The target, a FAS1-like dehydratase domain-containing protein from Myxococcales: MLDRGLIGRRSEPVWNEVENGAIRRFAAALGIGDPVHHDENHAKAAGHRGLLAPATFPITLRGSLDLERALGLEDRGLVHADQSLELFRPICAGDRIEVIEVIADVAERPGTGGPVDVVVVEDEGRDDQGHLVYRARRTLIVRPPLREA

The starting design, a 93-residue minibinder: GATVTHDEDTNTFTVVPDYDEADVDPSLVLLDEDGRPDPGSRGLYADVSIDDLVRMLLAVNEAVRAAEERGGDTFRLLGLGENPLALVEELRR

Modelled complex:
């Protein structure tokens, strides 16, 4: 079982500057064709401050938490089991977003193959005025070691 | 593929990848309150290709855009599988 003393471990903040190119590349990679994500003039005509980021764009924002190192998982990997994302306001090109990640839980859960270590991380993104832009929650499962026993 | 559902009462979008139960790693499947395999967790432990992940993200974004006038404020992504960070790194290139 992982060290429950890691609960509450908070990353150093990371500022992300949301760039036109990042929004365009994300939209293009997903095949999203709506002009609000590609044409700045169209986005502004639609009432946005600049290019509009797609709703799932926050998955691209960088934090500083090295979860595998914090948990001591050099020989084991993490599997993302569940992720939620709350977007409290649209993200547009030119926004600055501070990302902080917190280990919200470390627990052993019952599984069909026996007990499984589960880690929950919560992310918050805030603008340069301190207002919450998005919140995310990631549930991760620790992969068993390659050498069992 | 993926299945996207929208709970209008909570304005929550849920995305579950389509998966083959034969591909589920049983060592990663969680149990529910009754001690049975949790149906939601089975999809989360199947191998999800980058293409399927892209389709899931597209489905979420389209659902949110379609509900835009009602405020698509909350959504939930299930079944991302391992290495969603690999997708993020690929998108940042």
């Amino acid at each position: 079982m992982l060290d429950r003393g890691l609960i509450g471990r908070r990353s150093e903040p990371v500022w992300n500057e949301v760039e036109n190119g990042a929004i365009r590349r994300f939209a293009a990679a997903l095949g999203i064709g709506d002009p609000v994500h590609h044409d700045e003039n169209h986005a502004k005509a639609a009432g946005h401050r600049g290019l509009l980021a797609p709703a799932t764009f926050p998955i691209t924002l960088r934090g500083s938490l090295d979860l595998e190192r914090a948990l001591g998982l050099e020989d084991r990997g993490l599997v993302h089991a569940d992720q939620s994302l709350e977007l409290f306001r649209p993200i547009c090109a030119g926004d600055r977003i501070e990302v902080i990640e917190v280990i919200a839980d470390v627990a052993e859960r019952p599984g069909t193959g026996g007990p499984v270590d589960v880690v929950v991380v919560e992310d918050e993104g805030r603008d340069d005025q301190g207002h919450l832009v998005y919140r995310a929650r990631r549930t991760l499962i620790v992969r068993p070691p390659l050498r069992e026993a | 593929g993926a299945t996207v559902t929208h709970d209008e009462d909570t304005n929550t979008f849920t995305v579950v990848p389509d998966y083959d139960e034969a591909d589920v790693d049983p060592s990663l499947v969680l149990l529910d309150e009754d001690g049975r395999p949790d149906p939601g967790s089975r999809g989360l432990y199947a191998d999800v290709s980058i293409d399927d992940l892209v389709r899931m993200l597209l489905a979420v974004n389209e659902a949110v855009r379609a509900a835009e006038e009602r405020g698509g404020d909350t959504f939930r992504l299930l079944g991302l599988g391992e290495n969603p960070l690999a997708l993020v790194e690929e998108l940042r290139r």

The site had three parts. A target strand, H80 to L87, paired with binder strand 3 and the loop after it through backbone hydrogen bonds. A largely nonpolar target patch, including F26, L30, I32, A55, T56 and I59, received binder helices 2 and 3. Target R109 to T112 met the binder loop spanning positions 26 to 31.

All structures and binding outcomes were computed, not measured. Each design was made from the best design so far and compared with it, and its mutations were carried forward only where stated.

## Design 1: positions 25 and 81

The binder mutations were D to W at position 25 and G to T at position 81. D25 had grazed target R143, and G81 had shared a backbone hydrogen bond with target H80. The design underperformed in silico, with no reliable placement on the target. Threonine may have strained a loop suited to glycine, although the bulky tryptophan could also have contributed.

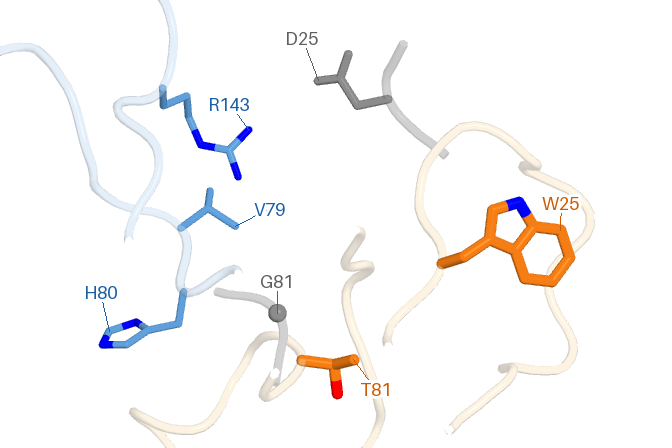
G to T at position 81 and D to W at position 25, overlaid on the earlier pose, with old side chains gray, new ones orange and target V79, H80 and R143 blue. The close-ups each come from a single predicted structure, whose polar contacts are dashed; only those that persist from model to model count as bonds in the text.

## Design 2: positions 77 and 78

Strand 3 received L to H at position 77 and L to R at position 78. L77 had paired with the backbone of target Q83, while L78 lay against target D82. Predicted binding was reduced. The model could not settle on a pose, perhaps because two polar replacements destabilized the pairing strand.

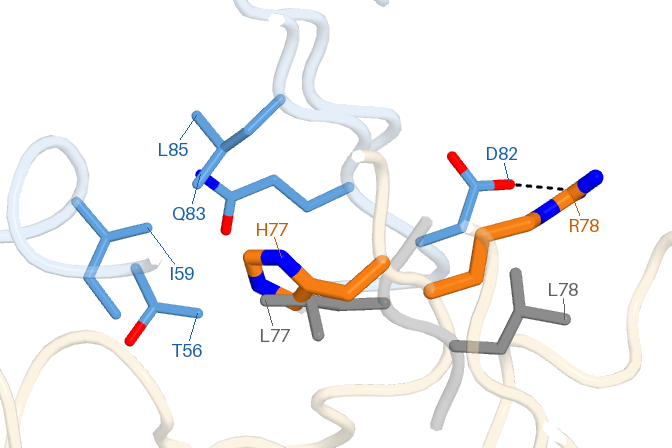
L to H at position 77 and L to R at position 78, with target T56, I59, D82, Q83 and L85.

## Design 3: positions 31 and 61

L to D at position 31 accompanied N to F at position 61. L31 had rested along target P110 to T112; N61 had hydrogen-bonded to target A55 and T56. By the model, this design was less likely to bind, and its pose was uncertain. Aspartate offers little nonpolar surface and phenylalanine lacks asparagine's hydrogen-bonding amide, so either could have been responsible.

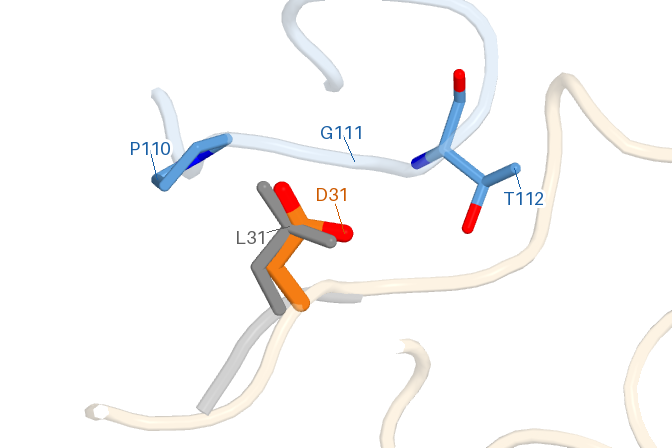
L to D at position 31, with target P110, G111 and T112.

## Design 4: positions 77 and 81

This design combined L to N at position 77 with G to T at position 81. The old residues had made backbone hydrogen bonds to target Q83 and H80, respectively. Predicted binding fell, and no dependable complex emerged. Either mutation may have disturbed the backbone shape needed for pairing.

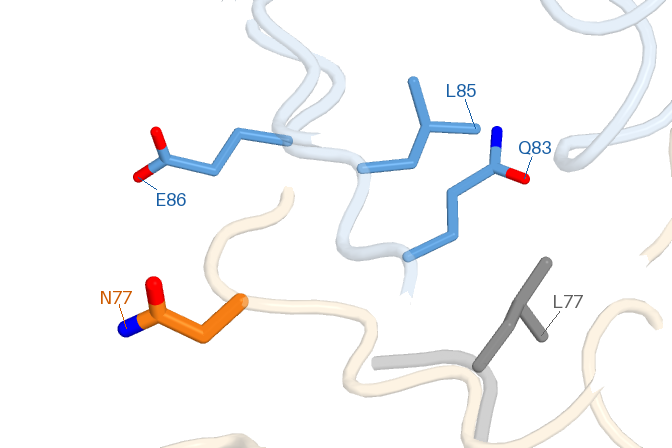
L to N at position 77, overlaid on the earlier pose, with target Q83, L85 and E86.

## Design 5: positions 71 and 75

The mutations were G to Y at position 71 and F to I at position 75. G71 had lacked a steady partner, whereas F75 had touched target A55, T56 and L85. Predicted binding was greatly improved, and both mutations were carried forward.

Y71 reached target L52 and P90, while I75 met target L87 through packing and a backbone hydrogen bond. Tyrosine probably added buried surface, and β-branched isoleucine generally suits strands, but their contributions could not be separated.

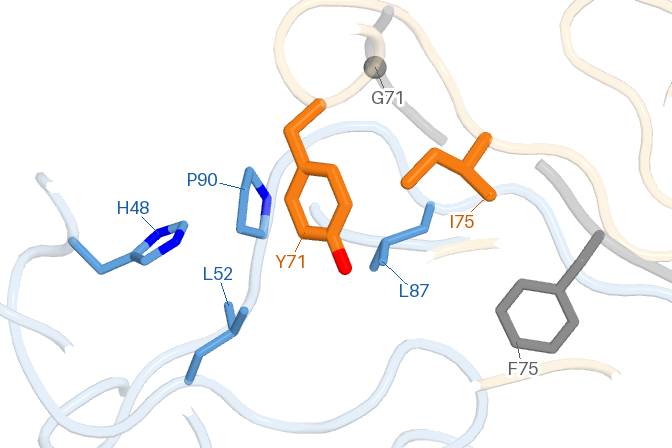
F to I at position 75 and G to Y at position 71, with target H48, L52, L87 and P90 and the old binder overlaid on the new pose.

## Design 6: positions 79 and 80

G to S at position 79 came with L to H at position 80. G79 had only brushed the target; L80 had nestled against target Q83 and L85 and bonded to the Q83 backbone. The design underperformed in silico. S79 took over that bond, but H80 of the binder made little contact, suggesting that the lost leucine packing mattered.

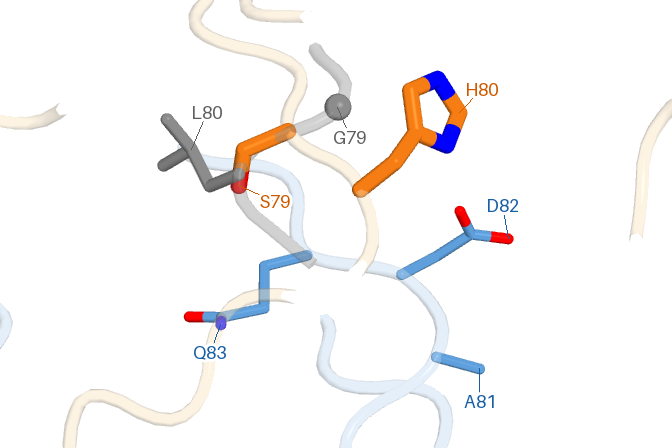
L to H at position 80 and G to S at position 79, overlaid in the new pose, with target A81, D82 and Q83.

## Design 7: positions 31 and 40

L to I at position 31 was paired with G to L at position 40. L31 had contacted target R109 to T112, and G40 had made no lasting contact. Predicted binding was essentially unchanged. I31 preserved the packing and backbone bonds, as might be expected of a similar side chain, while L40 scarcely reached the target.

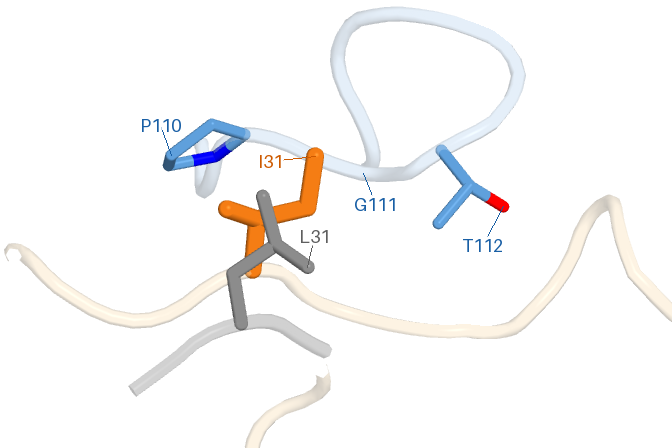
L to I at position 31, with target P110, G111 and T112.

## Design 8: positions 74 and 76

Strand 3 took T to L at position 74 and R to K at position 76. T74 had touched target F88, and R76 had formed a salt bridge with target E86. The model rated this design less likely to bind. L74 lay against target E86, but K76 made no salt bridge, and binder L77 lost packing with target A55 and T56. Lysine kept the charge but may have lacked arginine's reach.

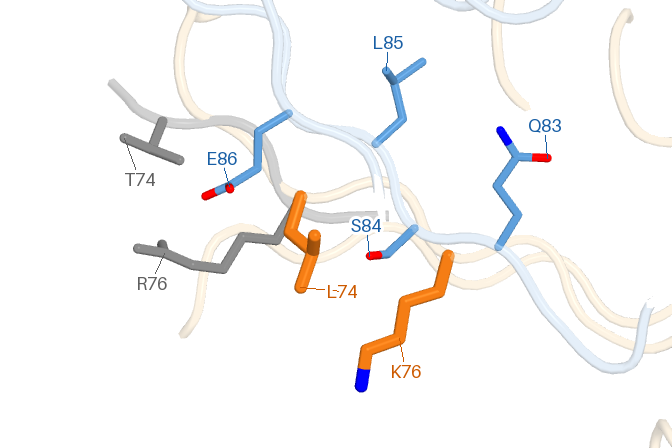
T to L at position 74 and R to K at position 76, overlaid in the new pose, with target Q83 to E86.

## Design 9: positions 54 and 80

The mutations were V to R at position 54 and L to I at position 80. V54 had touched target L30, and L80 had engaged target Q83 and L85. Predicted binding was reduced. R54 retained its partner, whereas I80 moved to target H80 and lost the backbone bond to Q83. Branching close to the backbone may have suited this loop poorly.

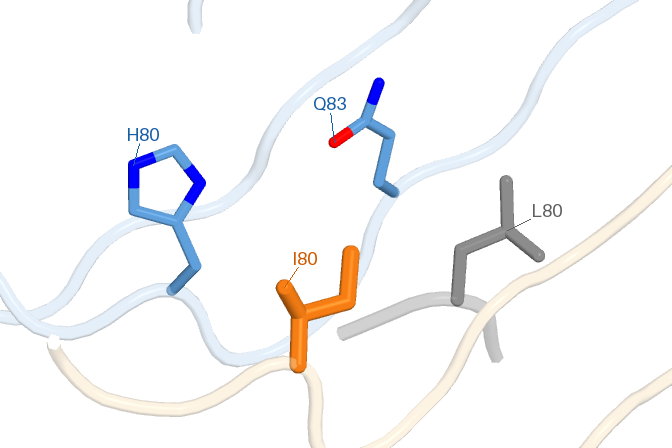
L to I at position 80, overlaid in the new pose, with target H80 and Q83.

## Design 10: positions 71 and 92

Y to V at position 71 accompanied R to E at position 92. Y71 had spanned target L52 and P90, while R92 sat near the like-charged target R62. In silico, the design underperformed. V71 kept only the P90 contact, E92 hardly met R62, and binder N61 lost its bond to the target T56 backbone. These losses apparently outweighed any relief of charge repulsion.

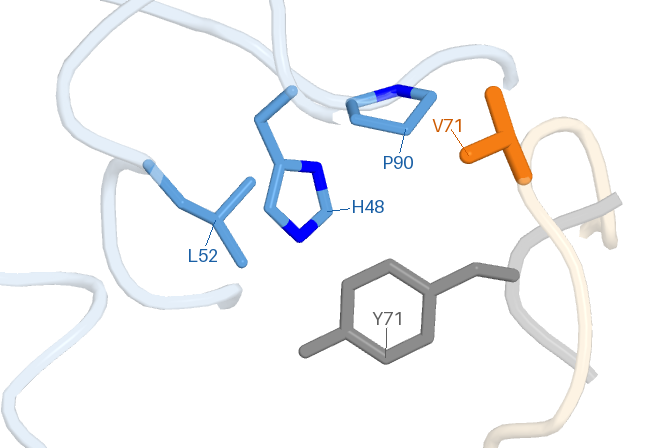
Y to V at position 71, with target H48, L52 and P90.

## Design 11: positions 54 and 84

V to R at position 54 was combined with P to F at position 84. V54 had rested on target L30; P84 had no steady contact in the best design so far. This design outperformed it in silico, and both mutations were kept.

The pose shifted, with F84 against target I59 and H80 and R54 still on target L30. The added aromatic packing seemed the likelier cause, although neither mutation was tested alone.

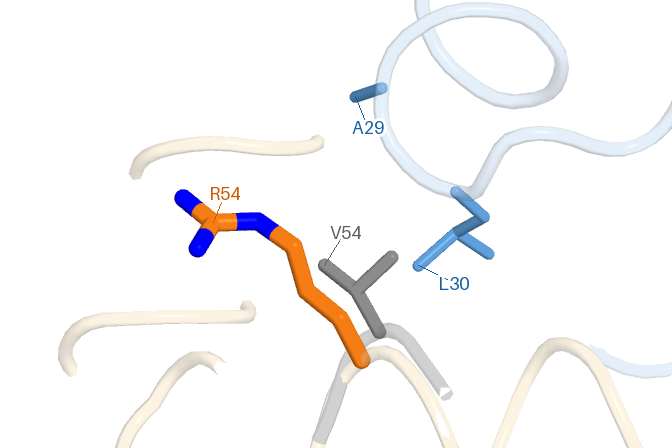
V to R at position 54, with target A29 and L30.

## Design 12: positions 73 and 85

The binder received D to R at position 73 and L to A at position 85. D73 had paired with the backbone of target L87, and binder L85 had skimmed target H80. Predicted binding improved, making this the best design so far. R73 and A85 made the same contacts as their predecessors, which left the gain unexplained.

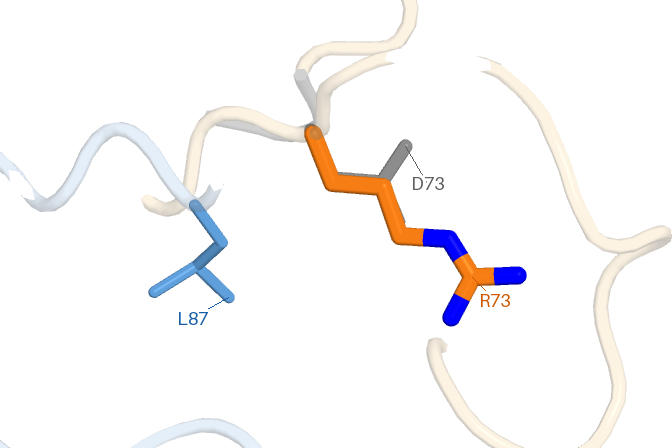
D to R at position 73, with target L87.

## Design 13: positions 31 and 77

L to P at position 31 came with L to N at position 77. L31 had made backbone hydrogen bonds to target R109 and P110, and L77 to target Q83. By the model, binding became less likely. N77 kept its bond, but P31 only leaned on its partners, and binder D38 lost a salt bridge to target R109. Proline's missing amide hydrogen plausibly contributed.

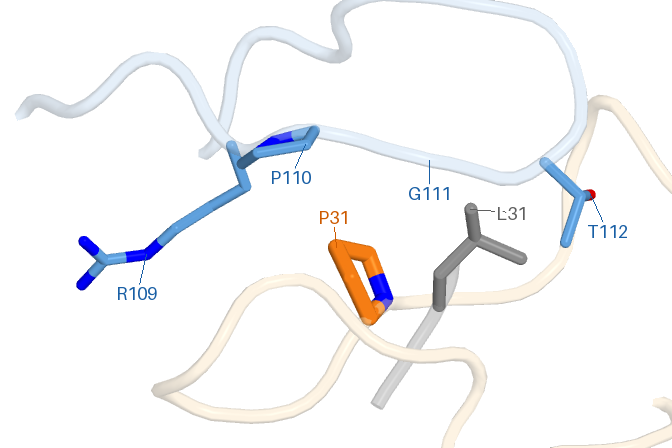
L to P at position 31, with target R109 to T112.

## Design 14: positions 77 and 79

The mutations were L to N at position 77 and G to R at position 79. The old residues had paired with the backbones of target Q83 and A81, respectively. Predicted binding was sharply reduced. N77 stayed paired, but R79 did not, and binder I75 and L78 lost packing with target A55 and D82. The long, charged arginine may have displaced the loop, with asparagine possibly adding to the cost.

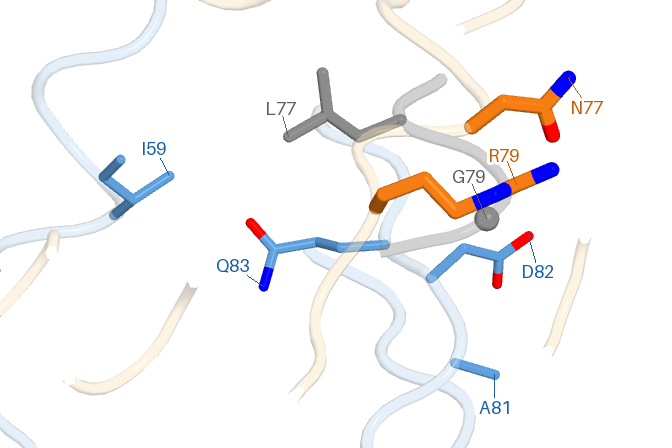
L to N at position 77 and G to R at position 79, with target I59, A81, D82 and Q83.

## Design 15: positions 54 and 81

R to W at position 54 accompanied G to Q at position 81. R54 had touched target L30, and G81 had bonded to the target H80 backbone. The design underperformed in silico by a wide margin. Both contacts survived and W54 also reached target A29, but binder L30, L80 and E82 lost packing with target I141, A81 and V79, respectively. Added bulk may have nudged the binder, though the contacts hardly explained so large a drop.

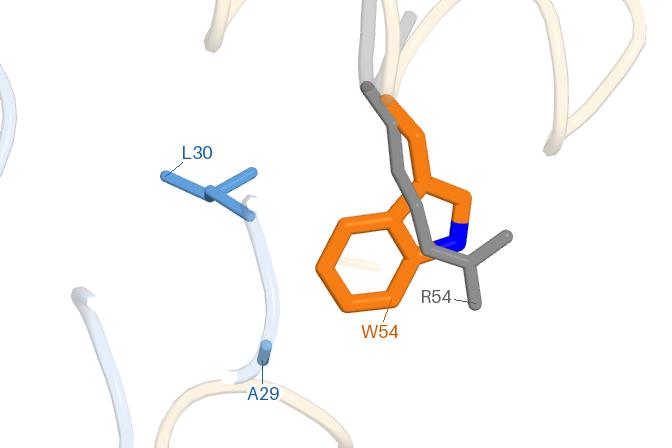
R to W at position 54, with target A29 and L30.

## Design 16: positions 44 and 85

This design carried L to A at position 44 and A to S at position 85. L44 had lain against target I141, and A85 had grazed target H80. Predicted binding stayed about the same. A44 gave up the I141 contact, while S85 hydrogen-bonded to target H80. The effects may have cancelled, or both may have been small.

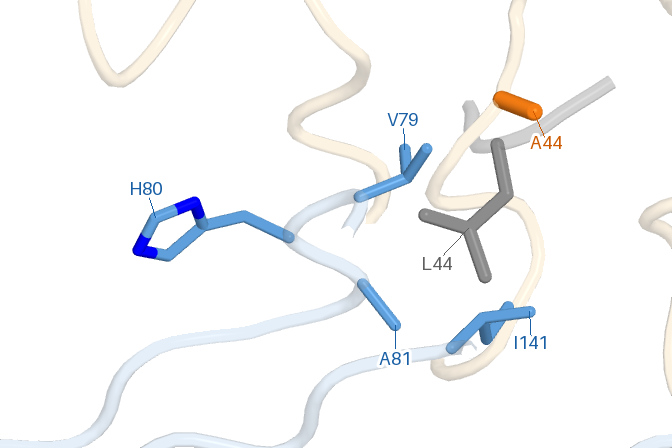
L to A at position 44, with target V79, H80, A81 and I141.

## Design 17: positions 27 and 93

S to L at position 27 was paired with R to E at position 93. S27 had lacked a consistent partner, and R93 had just reached target R25. By the model, the design was about as likely to bind as before. L27 met target P144, and E93 gained a backbone hydrogen bond to target R25, contacts perhaps too peripheral to matter.

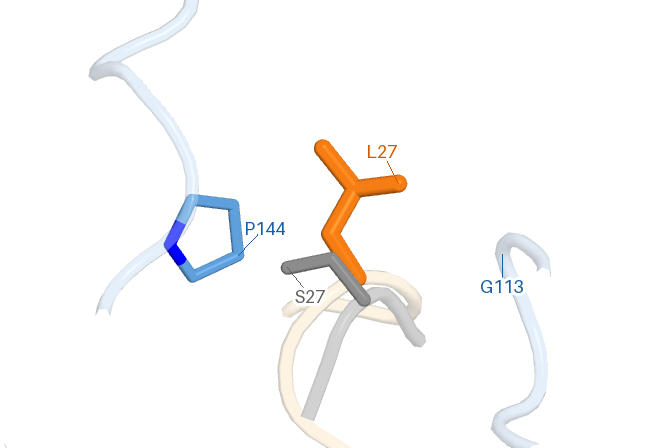
S to L at position 27, with target G113 and P144.

## Design 18: positions 26 and 79

The mutations were P to S at position 26 and G to V at position 79. The old residues had made backbone hydrogen bonds to target T112 and A81, respectively. In silico, the design roughly matched the best design so far. Both bonds persisted, suggesting that neither required the original residue.

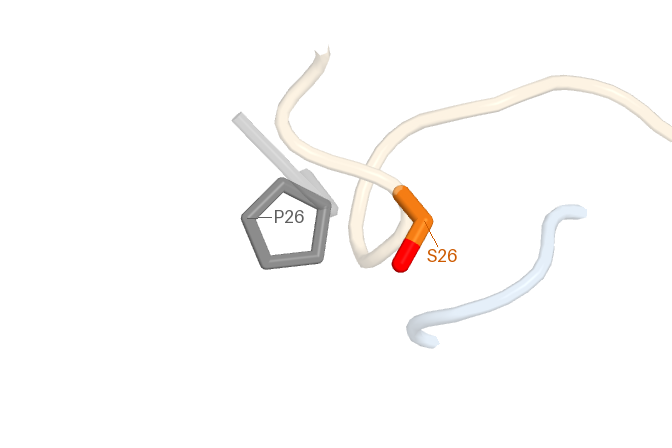
P to S at position 26, overlaid in the new pose, with no target residue close enough to be drawn.

## The final design

Design 12 was the best overall: GATVTHDEDTNTFTVVPDYDEADVDPSLVLLDEDGRPDPGSRGLYADVSIDDLRRMLLAVNEAVRAAEERYGRTIRLLGLGENFAALVEELRR

Its predicted binding was far better than that of the start, and its interface was modelled with confidence. It carried R54, Y71, R73, I75, F84 and A85 from designs 5, 11 and 12.

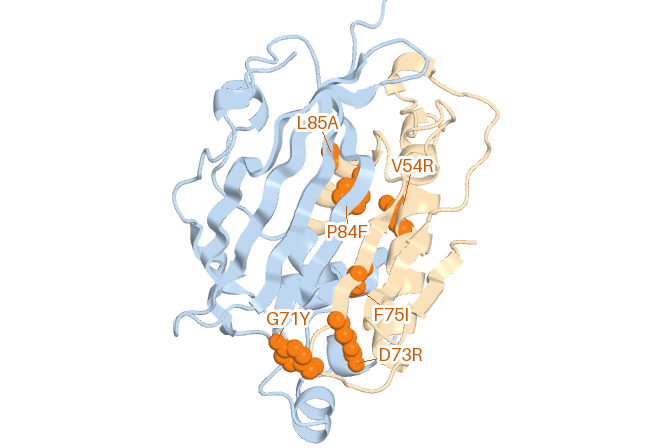
The whole final complex, with the target pale blue, the binder pale orange and side chains that differ from the start as orange spheres.

## What the predictions favored

Along target H80 to L87, the predictions favored backbone pairing from binder positions 73 to 81. The preferred residues were isoleucine at 75, arginine at 76, leucine at 77 and 80, and glycine at 81, while position 79 tolerated valine. Tyrosine was favored at 71, although its contacts were not a steady feature of the final interface.

Over the target's nonpolar patch, they favored hydrophobic side chains at binder positions 57, 58, 64, 88 and 91, an aromatic ring at 84, and the N61 amide bonding to target A55 and T56. Beside target P110, binder position 31 suited leucine or isoleucine. Salt bridges joined binder D38, R65 and E82 to target R109, D34 and R143, respectively.

Because mutations came in pairs, individual preferences remained inferences. The predictions disfavored binders with proline or aspartate at 31, tryptophan at 54, phenylalanine at 61, polar residues at 77, arginine at 79, or the replacements tried at 80 and 81. Overall, they favored added packing that left the backbone pairing intact.